Side-chain substitutions in a minibinder against nicotinamide-nucleotide adenylyltransferase

The starting design was a 64-residue, three-helix minibinder that rested mainly through its first and third helices on nicotinamide-nucleotide adenylyltransferase from the TACK group of archaea. All structures and binding outcomes described here were computed, not measured.

Target sequence: MDSDLSIGNIRRAVLIGRFQPFHLGHLSAVKEILSEFDEAIIVIGSSQFSHTFDNPFTAGERIEMIRLALAEDGQDLSRIITVTIPDIGEHPLWVARLKSMCPRFDVAYSNNPFVRLLLEEQNVKTREAQLYAREELNATKIRTLMAEGGDWRRYVPKSVGDYIEIIGGVDRVRIARGSATSVLLR

Starting design: MSKKTFAKKFYEAAQEILAENPEVDDETKEALKQAGESLRSGMSDSERAAAKVLMREMMKYFDD

This is the structural model for those sequences.
């Protein structure tokens, strides 16, 4: 009884990602989870990094983006749990850390097949989110568009786009990408 | 998970990643293919551990 408490019968799914930034594909995945489960645990990986091209936003900024987007979509934020996990150099410990930092959950969503394989080897049930089948929507393309002055806002929720501009995020991404050419600034 | 099942899943995962990430360089593509073939042909525990290290490296190229 104590290892599988049926009190409340709360069903939870995990969504694993870096959310750099949180985009429409991520929003669709959270909505898919909330359509089937009582609560969603959003696990923010690489939480210790910021101000680089690959990881421009802090964990706190990524949490803000998630909450703004879900509130804008009309979701009940009391159903959302956020957990941050820093990169850990020993990959066998990564799944153990995930299990340790999260409340009990029934399934983990990832559209990265290596993430799913690592989880399944440690007896975590996995699924894919359907929206990730839209192959053009990914965070690297969004960050590249930010750096190049392209139309990145079409790929993120309006509230996330507004937030990124308010915090100076576009300039942050552009500067981070171009830092190798900073010879001109000497 | 059995070695045969792991090898099959690893190979399928590698193919999916490469199809979705065409920018992965040729050296990395070849390493993924060789690791999958080694697993399929009945590899040792140390070779399985090396495949897991490669998987961790590839996680840094995955954009979720």
């Amino acid at each position: 009884m104590d290892s599988d408490l049926s009190i409340g019968n709360i069903r939870r799914a995990v969504l694993i990602g870096r959310f750099q930034p949180f985009h429409l594909g991520h929003l669709s995945a959270v909505k898919e989870i909330l359509s089937e489960f009582d609560e969603a645990i959003i696990v923010i990986g690489s939480s210790q990094f910021s101000h680089t091209f690959d990881n421009p936003f802090t964990a706190g900024e990524r949490i803000e983006m998630i909450r703004l987007a879900l509130a804008e979509d009309g979701q009940d934020l009391s159903r959302i749990i956020t957990v941050t996990i820093p990169d850990i150099g020993e990959h066998p410990l990564w799944v153990a850390r995930l299990k340790s930092m999260c409340p009990r959950f029934d399934v983990a969503y990832s559209n990265n097949p290596f993430v799913r394989l690592l989880l399944e080897e440690q007896n975590v049930k996995t699924r894919e989110a359907q929206l990730y089948a839209r192959e053009e929507l990914n965070a690297t393309k969004i960050r590249t568009l930010m750096a190049e002055g392209g139309d990145w806002r079409r790929y993120v929720p309006k509230s996330v786009g507004d937030y990124i501009e308010i915090i100076g995020g576009v300039d942050r991404v552009r500067i981070a990408r171009g830092s190798a050419t900073s010879v001109l600034l000497r | 998970m059995s070695k045969k099942t792991f090898a099959k899943k690893f190979y399928e995962a590698a193919q999916e990643i490469l199809a979705e990430n065409p920018e992965v360089d040729d050296e990395t593509k070849e390493a993924l293919k060789q690791a999958g073939e080694s697993l399929r042909s009945g590899m040792s525990d140390s070779e399985r551990a090396a495949a897991k290290v490669l998987m961790r490296e590839m996680m840094k190229y995955f954009d979720d």

Binder residues F6, F10, A13, I17, L32, M55, M58 and M59 covered a hydrophobic patch formed by target P113, F114, L117 and L118. Around it, binder K9 formed a salt bridge with target E120, E16 with target R116, R48 and K52 with target E121, and D63 with target R18. Each mutant of the binder was built on and compared with the best design so far, called the reference.

1. F6Y/E16R/F62L ranked lower than the starting design and could not be placed confidently on the target. F6 had lain against target L117 and E121, and F62 against target N112 and F114. An arginine at position 16 might repel target R116, the former salt-bridge partner, but the effects of the substitutions could not be separated.

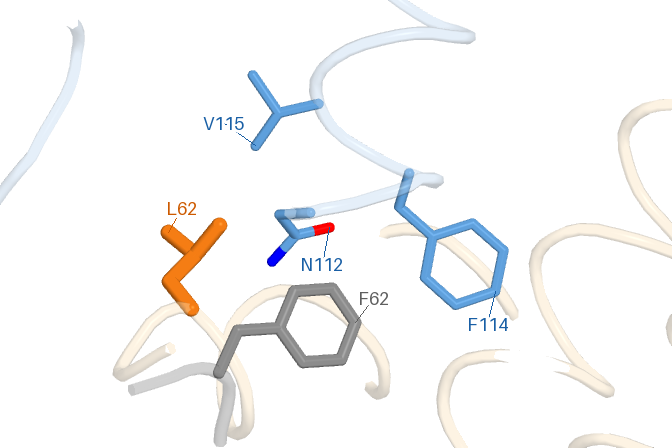
F62L laid onto the reference pose near target N112, F114 and V115, with the old side chain gray, the new one orange and target residues blue. The close-ups each come from a single predicted structure, whose polar contacts are dashed; the text follows the consensus of the predictions, so the two can differ.

2. A49E was predicted to diminish binding greatly. A49, in helix 3, had made no lasting contact with the target, and the mutant had no reliable binding mode, so the contacts did not explain the loss.

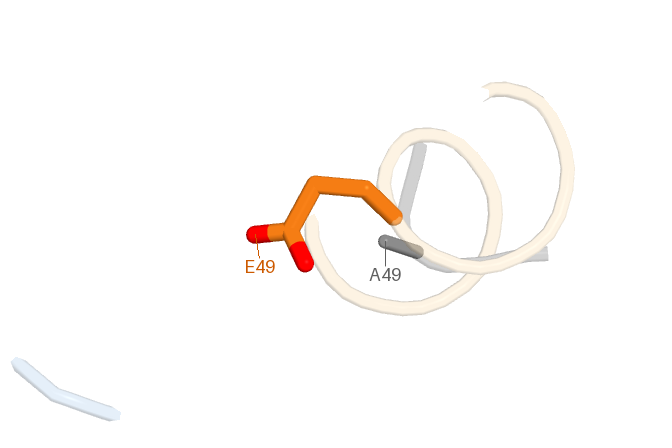
A49E laid onto the reference pose, with no target residue close enough to draw.

3. R56Y ranked far higher and became the reference. The arginine in helix 3 had touched target H91 and hydrogen-bonded to the backbone of target G89. The tyrosine kept the H91 contact, bonded instead to the backbone of target I88 and reached target W94. An aromatic ring probably suited these aromatic neighbours better than a flexible, charged chain. Binder R48 and K52 also gained packing against target E121, and K52 against target L118.

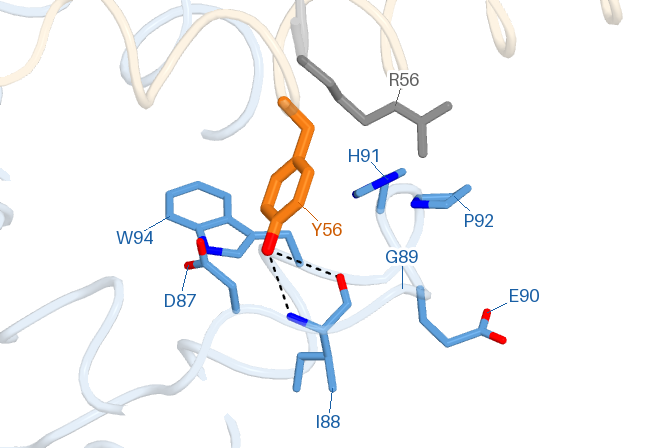
R56Y among target I88, G89, H91, W94 and their neighbours.

4. Y56N was expected to be a much weaker binder. Asparagine still met target H91 but lost target W94 and the bond to target I88, while binder R48 lost its packing against target E121. The small amide was apparently too short to span the site that tyrosine had filled.

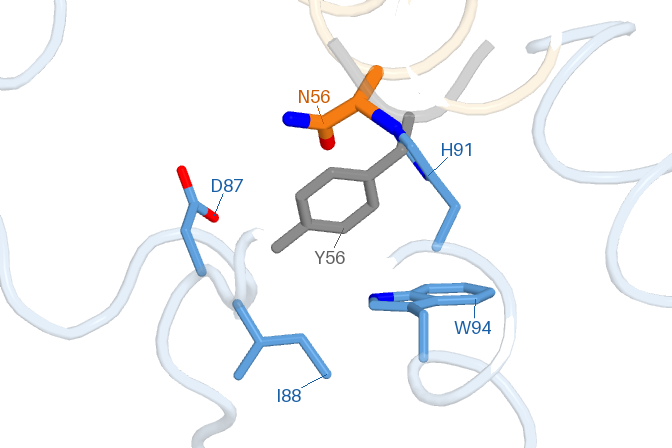
Y56N beside target D87, I88, H91 and W94.

5. V53L/M55F was predicted to destabilize the complex severely, and its placement was uncertain. In the reference, V53 rested on target H91, and M55 on target F114, L117 and L118. Both substitutions added bulk to helix 3 and may have crowded the interface, although neither was tested alone.

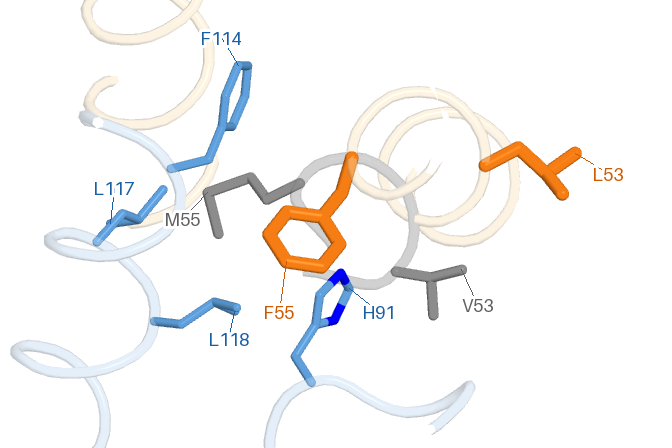
V53L/M55F with target H91, F114, L117 and L118.

6. E16R/M55E/M59A ranked far lower, with no dependable model of the complex. It removed the acidic partner of target R116, put a charge where M55 had met the hydrophobic patch, and truncated M59, which in the reference lay against target W94 and V115. Any of these could have contributed.

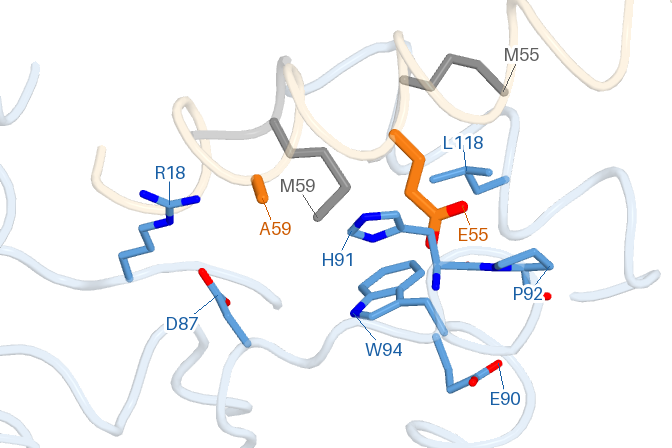
M55E/M59A laid onto the reference pose, with target residues including H91, W94 and L118.

7. K9I/V53N was predicted to diminish binding sharply. Isoleucine at position 9 of helix 1 preserved the contact with target L117 but could not form the salt bridge to target E120. N53 only grazed target H91, and binder R48 no longer packed against target E121. The lost charge pair was a plausible cause, though it was not isolated.

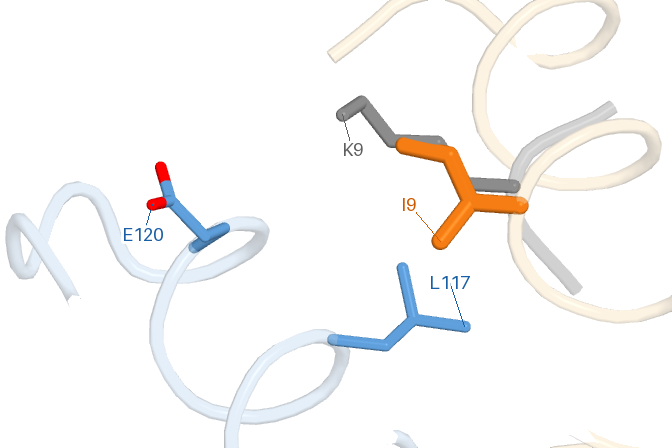
K9I next to target L117 and E120.

8. D63E left the ranking essentially unchanged and was not kept. The longer acid in the C-terminal tail retained the salt bridge to target R18 but lost its packing there, while the backbone of binder M59 gained a hydrogen bond to target N112. These changes may have offset each other.

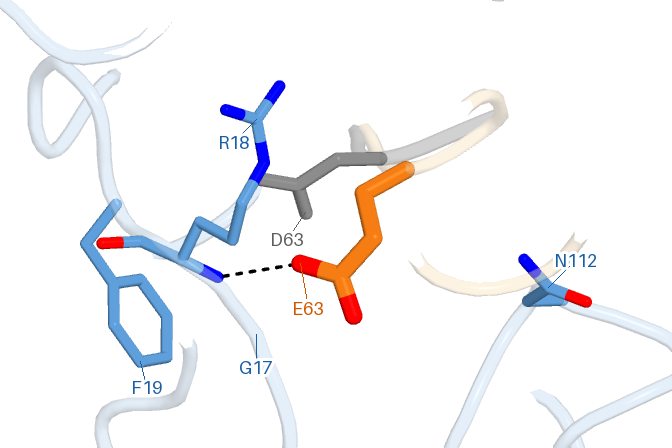
D63E near target G17, R18, F19 and N112.

9. M55A was predicted to boost binding and was carried forward. Alanine still touched target F114 and L118, though no longer L117. Binder M59 gained contact with target L118 as K52 lost it, and R48 lost its packing against target E121. A small side chain here may have let helix 3 settle more comfortably on the patch.

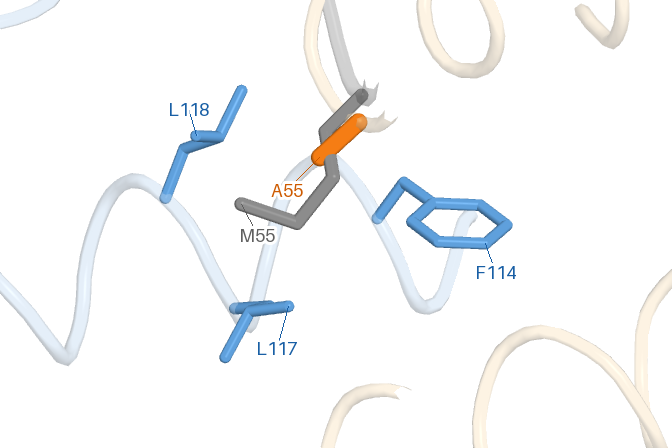
M55A facing target F114, L117 and L118.

10. E20Q/V53A/K60L ranked higher and became the reference. E20 in helix 1 had lacked a steady partner, whereas glutamine, whose amide can donate a hydrogen bond, engaged the backbone of target N111. A53 made only marginal contact with target H91, and L60 lay against target D87 as the lysine had. The new bond was a possible explanation, but the gain belonged to the set as a whole.

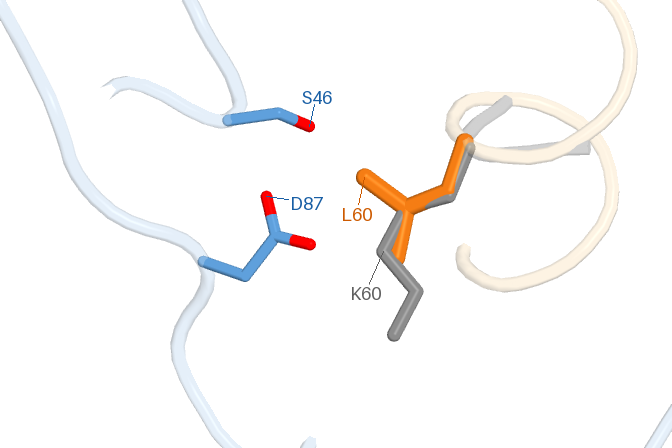
K60L beside target S46 and D87.

11. A49E, made on this reference, had no appreciable effect on predicted binding and was not retained. The glutamate brushed target H91, and binder D63 gained a hydrogen bond to target T140 and a salt bridge to target R143. The contrast with mutant 2 suggested that the cost of this substitution depended on the rest of the binder.

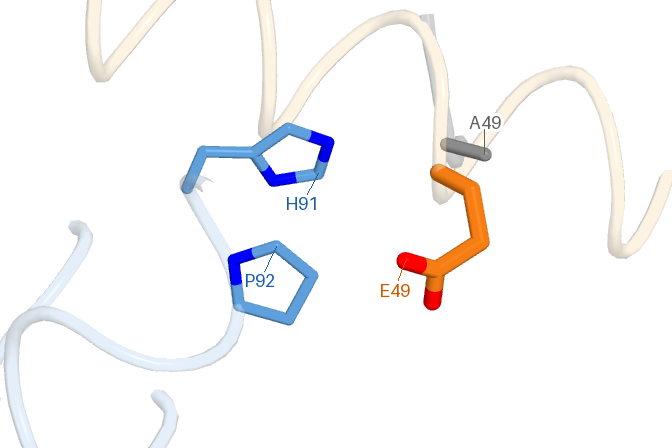
A49E near target H91 and P92.

12. F10Y/I17V/E23P was expected to be a far weaker binder. Y10 still covered target F114 and L117, V17 still met target P113 and F114, and loop position 23 remained without a steady partner. Binder Q20 lost its bond to target N111, although the M58 backbone gained one to target N112. A hydroxyl in a nonpolar site, thinner packing at position 17 or a loop constrained by proline might each have been responsible.

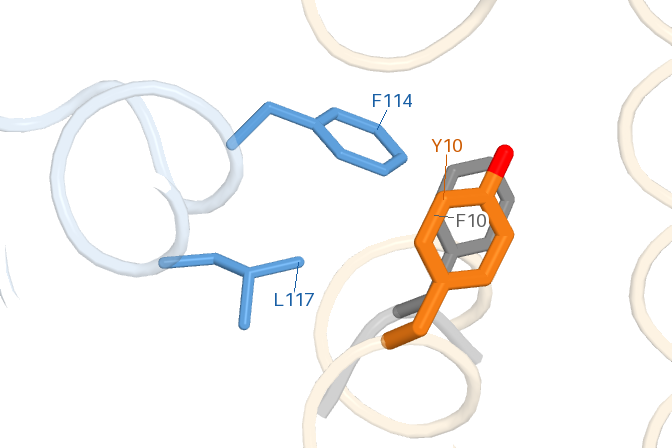
F10Y against target F114 and L117.

13. I17L/D63T was predicted to stabilize the complex and was adopted as the reference. Leucine kept the contacts with target P113 and F114. D63 had packed against target G17 and R18 and bonded to the R18 backbone; threonine stayed on G17, bonded to R18 through its own backbone and added a hydrogen bond to target N112. Binder D64 gained main-chain hydrogen bonds with the backbone of target R18 and F19, and the M58 backbone bonded to target N112. The tail thus appeared better seated, although L17 may also have contributed.

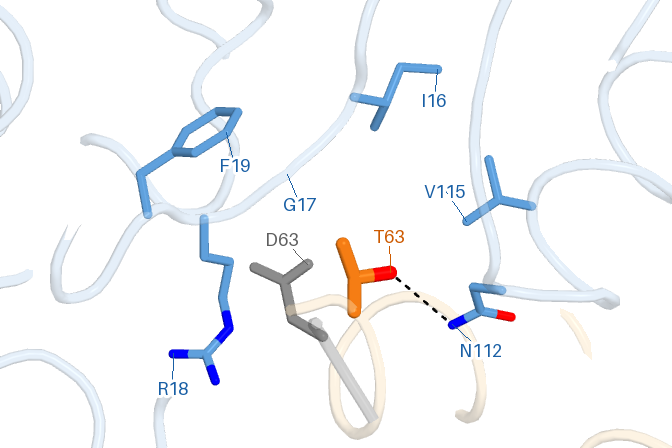
D63T among target I16, G17, R18, F19, N112 and V115.

14. D25S ranked about level with the reference, which was retained. Neither side chain at this loop position held a steady contact with the target, consistent with the neutral result.

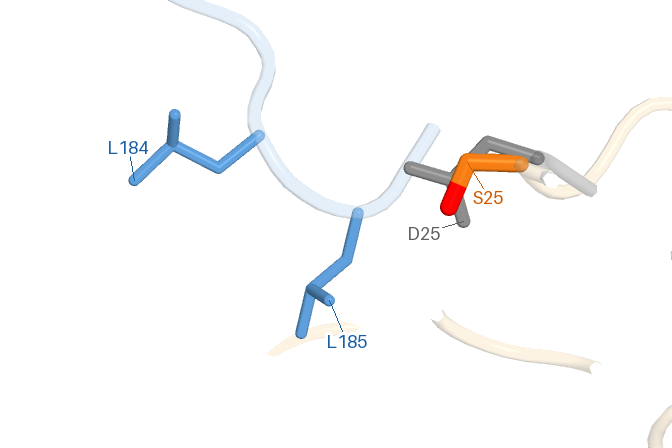
D25S with target L184 and L185.

15. A53G/F62V was predicted to diminish binding. A53 now rested on target H91, and glycine largely gave up that contact. Position 62 scarcely reached target N112 with either side chain. Glycine and β-branched valine both favor helices less than the residues they replaced, so helix 3 may also have become less stable.

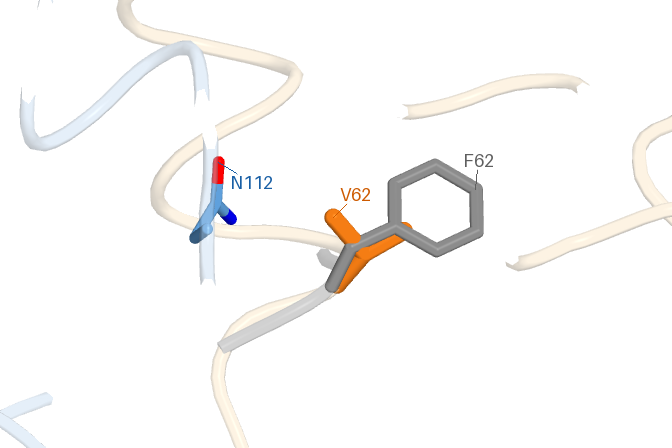
F62V near target N112.

16. E16D was expected to bind about as well as the reference and was not carried forward. The shorter acid stayed against target P113, losing both the salt bridge to target R116 and the proximity to like-charged target E128. Binder D64 gained packing against target Y132. The lost attraction and the relieved repulsion may have roughly cancelled.

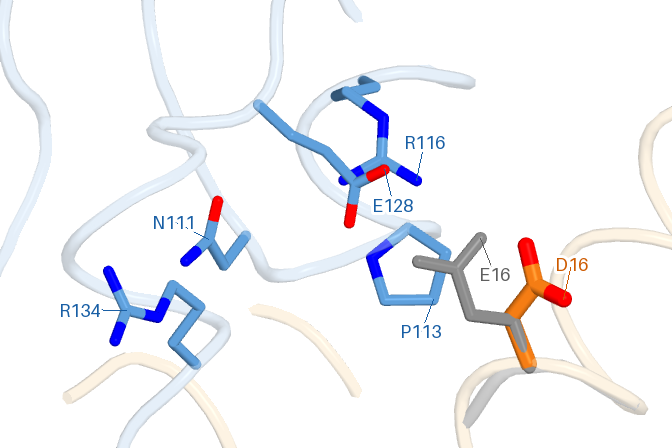
E16D with target N111, P113, R116, E128 and R134.

17. A14T/G42L/A49E ranked lower. T14 in helix 1 packed against target F114, which alanine had hardly reached, while loop residue L42 found no steady partner and E49 skimmed target H91. Binder K52 also gained contact with target H91, and D64 a hydrogen bond to target H26. These added contacts did not explain the decline, which might have reflected strain within the binder.

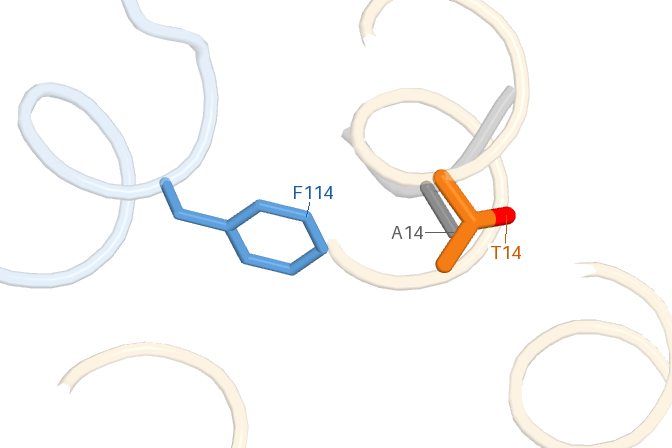
A14T beside target F114.

The best design was mutant 13, which carried I17L/E20Q/V53A/M55A/R56Y/K60L/D63T. It ranked far higher than the starting design, and its interface was predicted with confidence.

Final design: MSKKTFAKKFYEAAQELLAQNPEVDDETKEALKQAGESLRSGMSDSERAAAKALAYEMMLYFTD

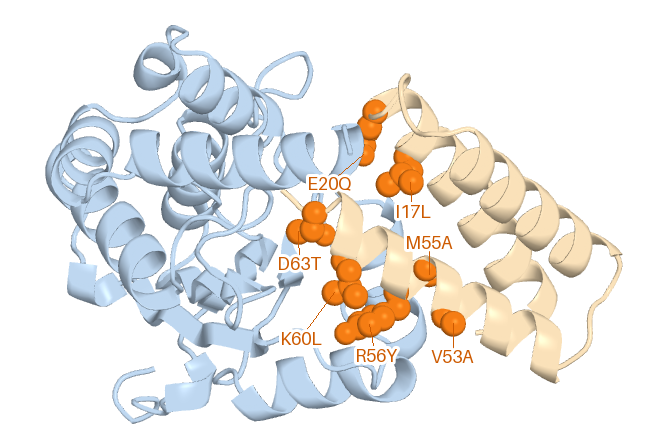
The final complex, with the target pale blue, the binder pale orange and side chains that differ from the start as orange spheres.

Overall, the predictions favored a nonpolar face over target P113, F114, L117 and L118, supplied by binder F6, F10, A13, L17, L32, A55, M58 and M59. The clearest preferences, each shown by a single substitution, were for an aromatic tyrosine at binder position 56, against target H91 and W94, and for a small alanine at position 55. At the rim, the best design kept basic K9, R48 and K52 opposite target E120 and E121. Favored combinations also placed a neutral hydrogen-bond donor at position 20, near target N111, and threonine at position 63, with the tail backbone paired to target R18 and F19.

The predictions disfavored asparagine at binder position 56, and glutamate at position 49 was neutral at best. Other features to avoid were seen only in combination and were therefore less certain: bulk or charge at position 55, arginine at 16, tyrosine at 10, glycine at 53, a smaller side chain at 62 and loss of the lysine at 9.